Q: The target is small nuclear ribonucleoprotein F, with this sequence: MSESSDISAMQPVNPKPFLKGLVNHRVGVKLKFNSTEYRGTLVSTDNYFNLQLNEAEEFVAGVSHGTLGEIFIRCNNVLYIRELPN

The starting binder is a nanobody: AVQLQASGGGFVQPGGSLRLSCAASGFTISSYDMGWFRQAPGKEREFVSSISSSGGSTNYADSVKGRFTISRDNSKNTVYLQMNSLRAEDTATYYCAKLEIAGTIIIILYWGQGTQVTVSS

Computed backbone of the complex, before any changes:
């Protein structure tokens, strides 16, 4: 049967316009299960919210553990993403 | 202009309670997920709690579960953090944040100004 009334109220909206707005900006990507954060330039995102960073640096408990260059971060590992000042 | 003004911080003894408020202007919180983060001196800013736009879903860092409660009052455009059973390690500047939750990822759209919470004996 038709479900137009519920579907109209729940019309699909692009769920990540703010995430796309971070592309080419420096970001910090915090992981769920430890004190690890990757800081780098967000190169791309996909429809599953996976993240590609360039010039990525790994921070653990606020201490740099070195530069990784280009990395791919699966969405299921991400707690949050934030824009970094620059 | 978007503004998030956190208040209600102060000095409190261990075991005490505080209630933080975050008044929003420049947008309507009813359309956004909201959250609290904190930063102790010399440490990274860390997640504390989030609440969905509907108020039906809340999440907490393991270190505060059972002691802190996030809530929202959309009619006052305000988010709250009730903090009970406070400990010295809860000492930090507390920031509220405008969020979008995409799947399981928190996207931080805007950081508010912080309010200081100091827990000392």
């Amino acid at each position: 049967m038709s479900e137009s009334s519920d579907i109209s109220a729940m019309q699909p909206v692009n769920p990540k316009p703010f995430l796309k707005g971070l592309v080419n900006h420096r970001v910090g990507v915090k992981l769920k299960f430890n004190s690890t954060e990757y800081r780098g330039t967000l190169v791309s995102t996909d429809n599953y919210f996976n993240l590609q960073l360039n010039e990525a640096e790994e921070f653990v408990a606020g201490v740099s553990h070195g530069t990784l260059g280009e990395i791919f971060i699966r969405c299921n590992n991400v707690l949050y993403i934030r824009e970094l000042p620059n | 202009a978007v503004q998030l003004q956190a208040s209600g911080g102060g000095f409190v003894q261990p075991g005490g309670s505080l209630r933080l408020s975050c008044a929003a202007s420049g947008f309507t919180i009813s359309s956004y997920d909201m959250g609290w983060f904190r930063q102790a001196p010399g440490k990274e800013r860390e997640f504390v709690s989030s609440i969905s736009s509907s108020g039906g879903s809340t999440n907490y860092a393991d270190s505060v579960k059972g002691r802190f409660t996030i809530s929202r009052d959309n009619s006052k455009n305000t988010v709250y953090l009730q903090m009970n059973s406070l400990r010295a390690e809860d000492t930090a500047t507390y920031y509220c944040a405008k969020l979008e939750i995409a799947g399981t990822i928190i996207i931080i759209l805007y950081w508010g100004q912080g309010t200081q919470v100091t827990v000392s004996s």

A: All structures and binding outcomes here are computational predictions, and none has been measured.

Q: Numbering each chain sequentially, the first swap is L109D, in the binder's CDR3 loop. How should this variant rank against the parent sequence, meaning the best design so far?

A: Far below it in predicted binding. Binder L109 rests against F18, on a target helix, and with aspartate there is no reliable model of the complex. A short, charged side chain is probably a poor replacement for leucine beside an aromatic ring.

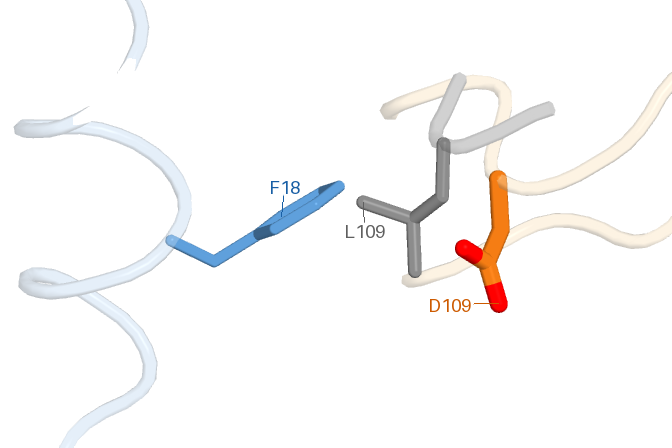
L109D beside target F18, with the old side chain in gray, the new one in orange and the target in blue. The close-ups each come from a single predicted structure, whose polar contacts are dashed; some don't hold up in repeat predictions, and the text doesn't count them.

Q: Is L109R, with the opposite charge, expected to gain affinity?

A: No, predicted affinity falls sharply, and again the binder cannot be placed with confidence. Since both charges fare badly, the likely need is for a nonpolar partner for target F18.

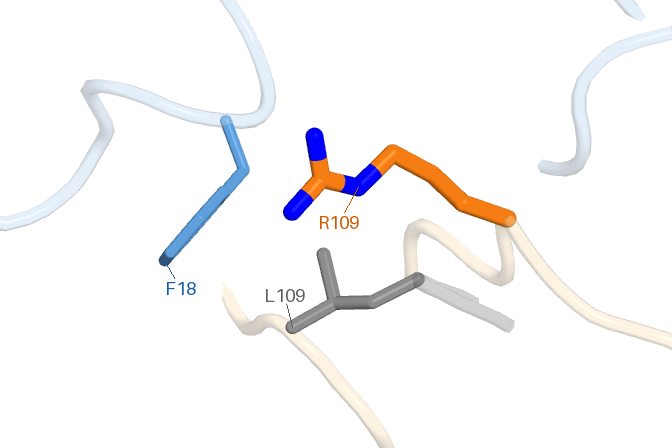
L109R laid onto the parent's pose, with target F18.

Q: How does the Y32A variant, changed in CDR1, bind compared with the parent sequence?

A: It is predicted to bind more weakly. Binder Y32 also lies against target F18. The variant has no dependable pose, but alanine is presumably too small to keep that contact.

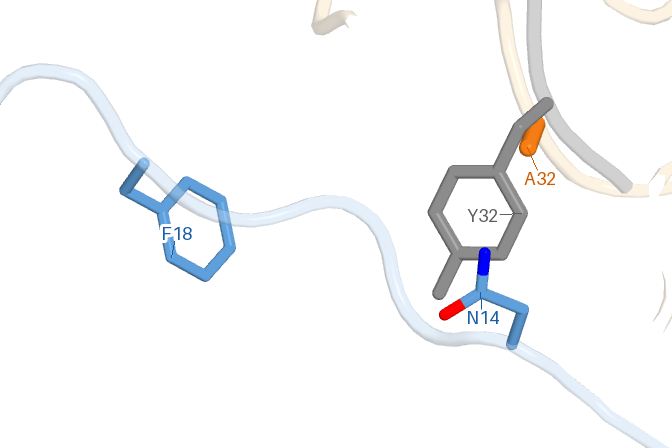
Y32A with target N14 and F18.

Q: What is the predicted binding consequence of Y32V?

A: Decline. Valine offers more nonpolar surface than alanine, yet the pose is still uncertain. Contact with target F18 may depend on the reach or flat face of tyrosine's ring.

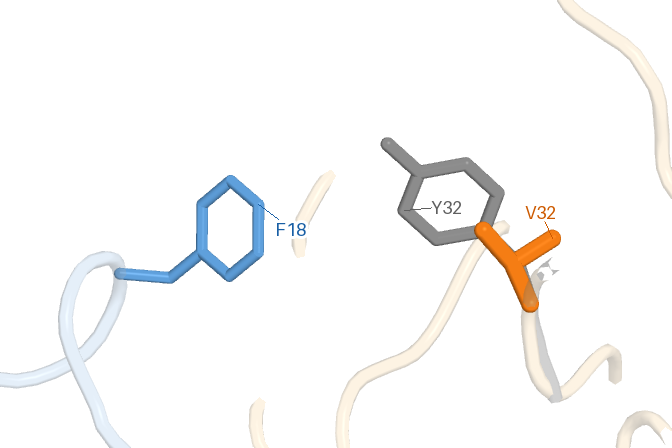
Y32V overlaid on the parent's pose, beside target F18.

Q: Would T104H, in CDR3, help or hurt the interaction?

A: Hurt, according to the prediction. Binder T104 only grazes target K32, C75, V78 and L79. Histidine brushes the same residues except C75, while binder I108 picks up a contact with target R82. These small shifts do not explain the decline.

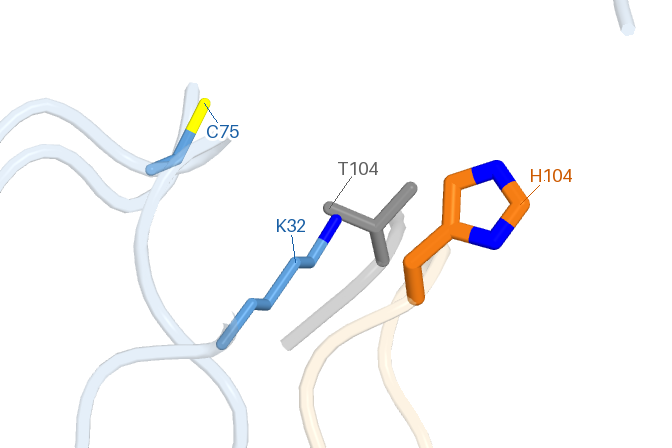
T104H with target K32 and C75.

Q: Where does T104F rank against the parent sequence?

A: Far below it in computed binding. Threonine's light contacts give way to a complex that cannot be modelled reliably. Taken with histidine, this suggests that a ring fits poorly here, even though the original residue touches so little.

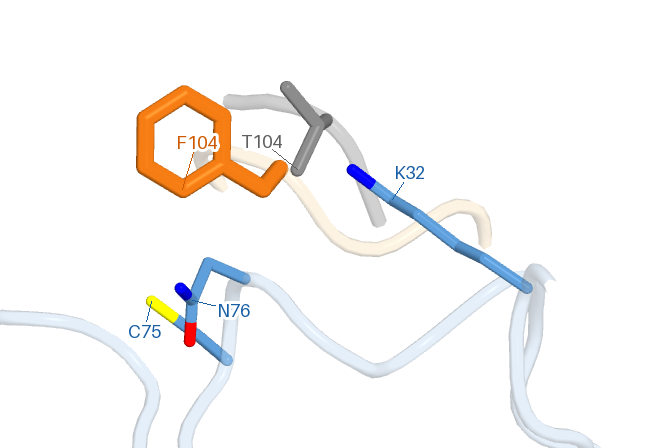
T104F with target K32, C75 and N76.

Q: Does I105W, at the next CDR3 position, improve affinity?

A: No, it greatly reduces predicted affinity. Binder I105 sits against a nonpolar patch formed by target F49, C75 and V78. Tryptophan yields no trustworthy pose, perhaps because its rigid double ring is too large for the site.

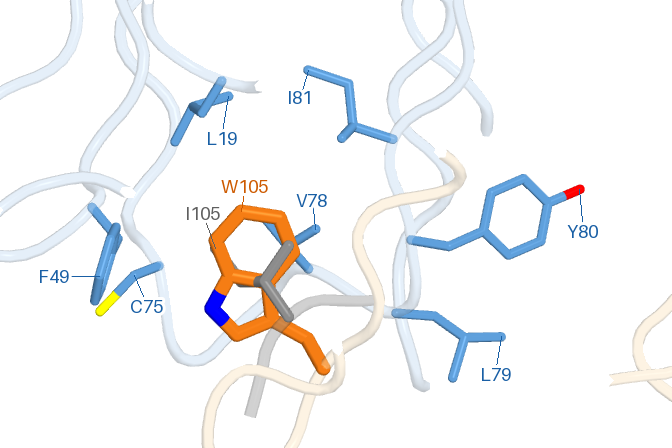
I105W among target residues including L19, F49, C75, V78 and I81.

Q: How does I108Q, further along CDR3, compare with the parent sequence?

A: It is expected to bind much more weakly. Binder I108 lies against target Y80 and makes a backbone-to-backbone hydrogen bond with target I81, both in a strand. Glutamine could in principle keep that bond, so its uncertain pose points to a need for a nonpolar or beta-branched side chain, the kind that suits strand pairing.

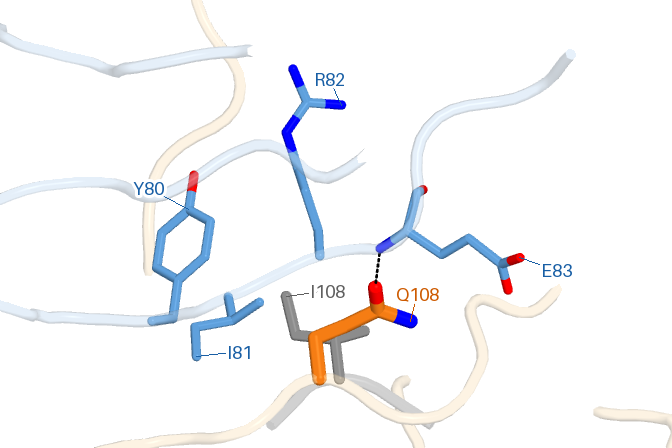
I108Q with target Y80, I81, R82 and E83.

Q: What verdict describes the predicted effect of I105M on binding?

A: Improvement, and a large one. Methionine keeps the contacts with target C75 and V78, gives up F49, and reaches L19, L51 and I81. Binder T104 also gains a hydrogen bond to target K32. The longer, unbranched chain seems able to thread further into the nonpolar pocket between the target's helices and strands. This variant becomes the parent sequence.

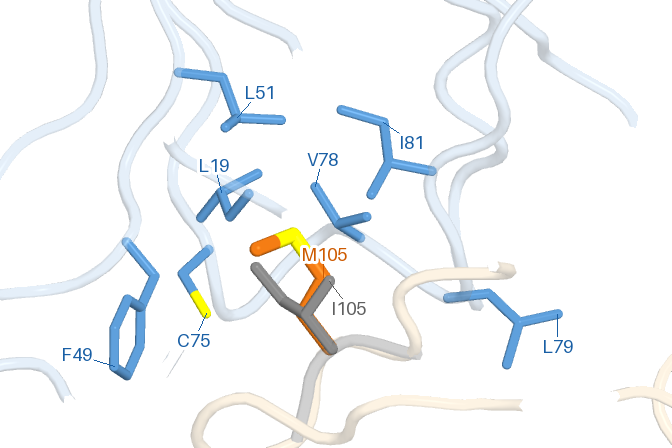
I105M among target L19, F49, L51, C75, V78, L79 and I81.

Q: Is A102I, also in CDR3, likely to help or hurt?

A: Neither, really: predicted binding is about the same. Binder A102 touches target F49, and isoleucine adds target K16. Meanwhile, binder M105 loses its contacts with target L19, L51 and I81, so the gain and loss may cancel. The parent sequence keeps alanine.

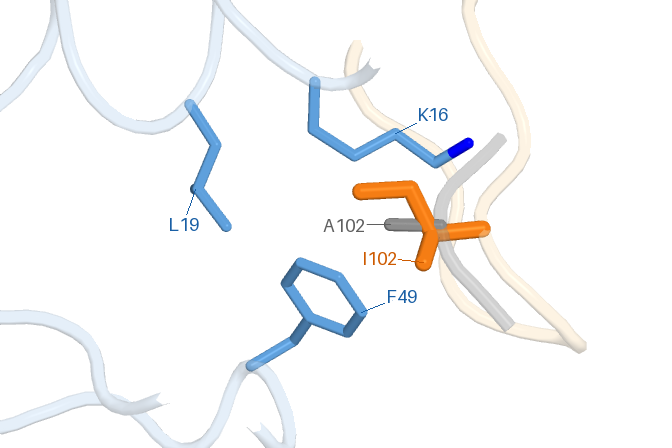
A102I with target K16, L19 and F49.

Q: How should the neighboring swap, I101D, be ranked?

A: Far below the parent sequence in predicted binding. Binder I101 makes a backbone hydrogen bond to target K16, whereas the aspartate variant has no convincing pose. A backbone contact does not explain such sensitivity to the side chain, though the charge might disturb the shape of CDR3.

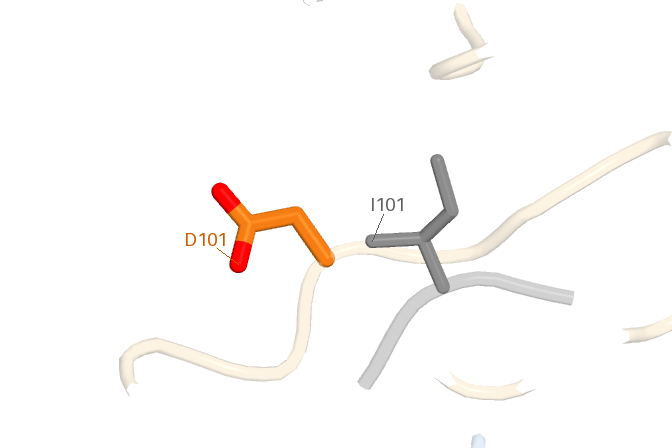
Close-up of the binder's I101D swap.

Q: Is I107V, in CDR3, a gain in affinity?

A: No, computed affinity is essentially unchanged. Valine, one carbon smaller, keeps isoleucine's contacts with target L19 and I81. Binder E100 gains hydrogen bonds to the backbone of target F18 and L19, but with no net benefit, and the swap is not carried forward.

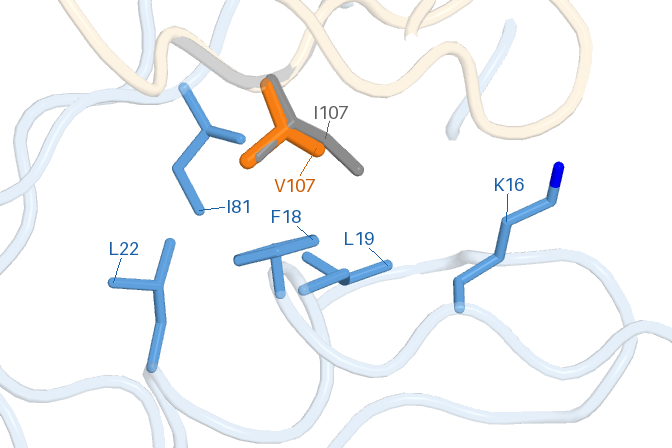
I107V with target K16, F18, L19, L22 and I81.

Q: How does the A102D variant bind relative to the parent sequence?

A: Much more weakly, the prediction says. Where alanine meets target F49, aspartate leaves the binder without a reliable placement. Isoleucine is tolerated here, so charge next to the aromatic ring is a likelier cause than size.

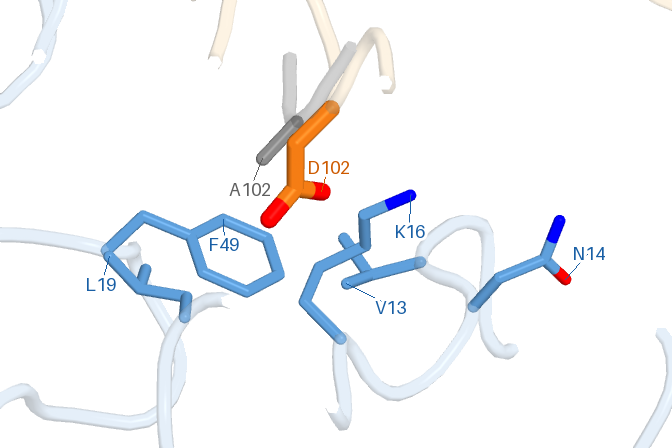
A102D with target V13, N14, K16, L19 and F49.

Q: What is I108V expected to do for binding?

A: Improvement. Valine preserves both the contact with target Y80 and the backbone hydrogen bond with target I81, and binder framework residue W111 now settles against target R82. Unlike glutamine, valine stays nonpolar and beta-branched, and its smaller size may let nearby surfaces draw closer. The parent sequence now carries I105M+I108V.

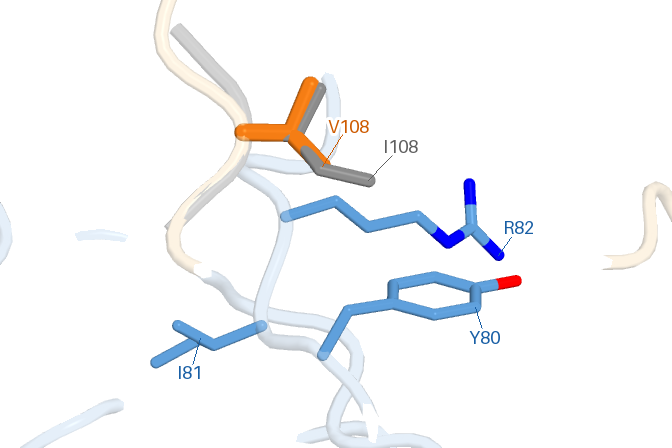
I108V with target Y80, I81 and R82.

Q: Would I107P help or hurt?

A: It is predicted to hurt badly. In this parent sequence, binder I107 contacts target K16, F18, L19 and I81, but no credible pose emerges with proline. Its ring restricts the backbone and probably distorts the stretch where binder I106 and V108 pair with the target strand.

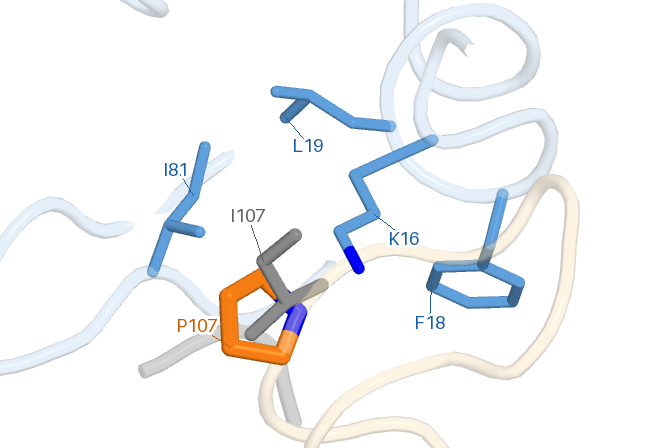
I107P laid onto the parent's pose, with target K16, F18, L19 and I81.

Q: Where does I101V stand against the parent sequence?

A: About level in predicted binding. The backbone hydrogen bond to target K16 remains. Valine apparently preserves whatever nonpolar or shape-setting role aspartate cannot fill, but it adds nothing, so binder I101 stays.

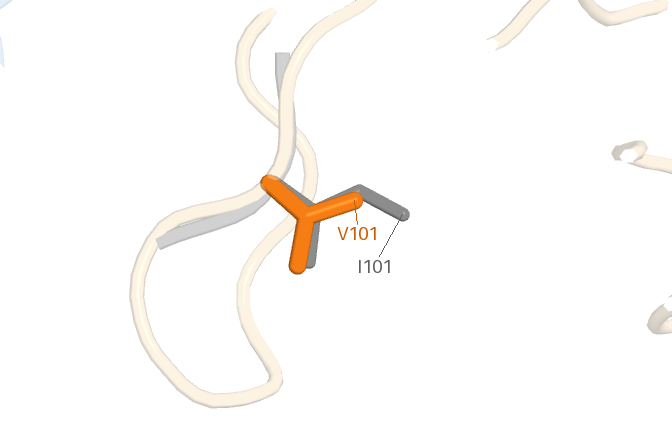
Close-up of the binder's I101V swap.

Q: Does M105F raise affinity?

A: No, modelled affinity drops steeply. In the current parent sequence, binder M105 touches target L51, C75, V78 and I81. Phenylalanine keeps these and adds target L19 and F49, but binder A102 loses target K16 and binder I107 loses target L19. The rigid ring may fit only by displacing its neighbors, so touching more residues need not mean a better interface.

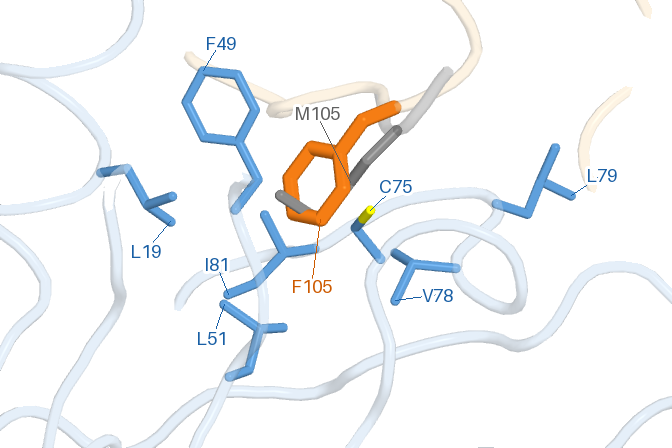
M105F among target L19, F49, L51, C75, V78, L79 and I81.

Q: How does I107V bind compared with the parent sequence now that I108V is present?

A: More weakly, by prediction. Valine holds on to target L19 and I81 but lacks isoleucine's contacts with K16 and F18. Binder E100 picks up those two and a hydrogen bond to the backbone of target L19, apparently without making up the loss. The same swap is neutral before I108V, plausibly because binder I107 then has fewer contacts to lose.

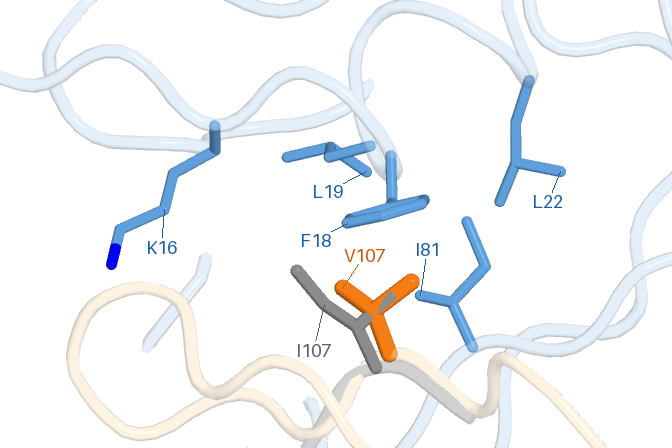
I107V beside target K16, F18, L19, L22 and I81.

Q: What is the predicted binding consequence of M105L?

A: Decline, and a steep one. Leucine keeps target V78 and I81 but trades L51 and C75 for L19 and F49. Binder E100 gains packing and a salt bridge with target K16. However, binder E44 loses contact with target G62, and the hydrogen bonds from binder R45 to target Y80 and binder T104 to target K32 disappear. A branched chain may sit differently in the pocket and shift the wider interface.

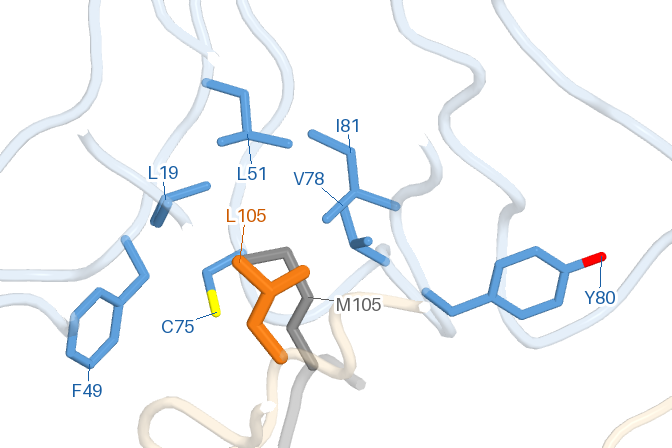
M105L among target L19, F49, L51, C75, V78, Y80 and I81.

Q: Which design is best overall?

A: The I105M+I108V variant, which has a confidently modelled interface and far better predicted binding than the start. Its sequence is: AVQLQASGGGFVQPGGSLRLSCAASGFTISSYDMGWFRQAPGKEREFVSSISSSGGSTNYADSVKGRFTISRDNSKNTVYLQMNSLRAEDTATYYCAKLEIAGTMIIVLYWGQGTQVTVSS

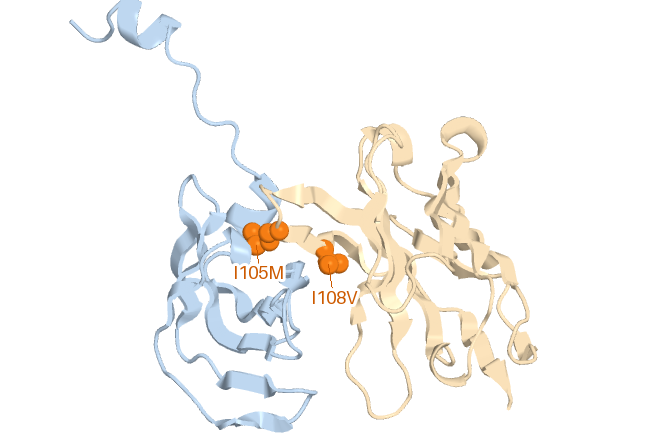
The whole final complex, with the target in pale blue, the binder in pale orange and the I105M+I108V side chains as orange spheres.

Q: What does this target want from a binder?

A: The predictions favor a nonpolar CDR3 that pairs with the target's strand. Binder I106 and V108 make backbone hydrogen bonds along target L79 to I81 and lie against Y80, with valine the best residue tried at 108. At binder 105, flexible methionine is preferred for the pocket lined by target L51, C75, V78 and I81. Binder I107 and L109 cover the target helix around F18.

Nearby in the binder, the predictions favor threonine at 104, which hydrogen-bonds to target K32, and accept alanine or isoleucine at 102 and isoleucine or valine at 101. Tyrosine is preferred at 32 in the starting design, though it is not among the final contacts. The binder's framework contributes too, although no swap tests it: F37 and R45 meet target Y80, F47 meets target L79, W111 meets target R82, and E44 forms a salt bridge with target R39.

The predictions disfavor aspartate at binder 101 or 102, either charge at 109, glutamine at 108, rings at 104 or 105, leucine at 105 and proline at 107. Even shortening 107 to valine is disfavored once 108 is valine.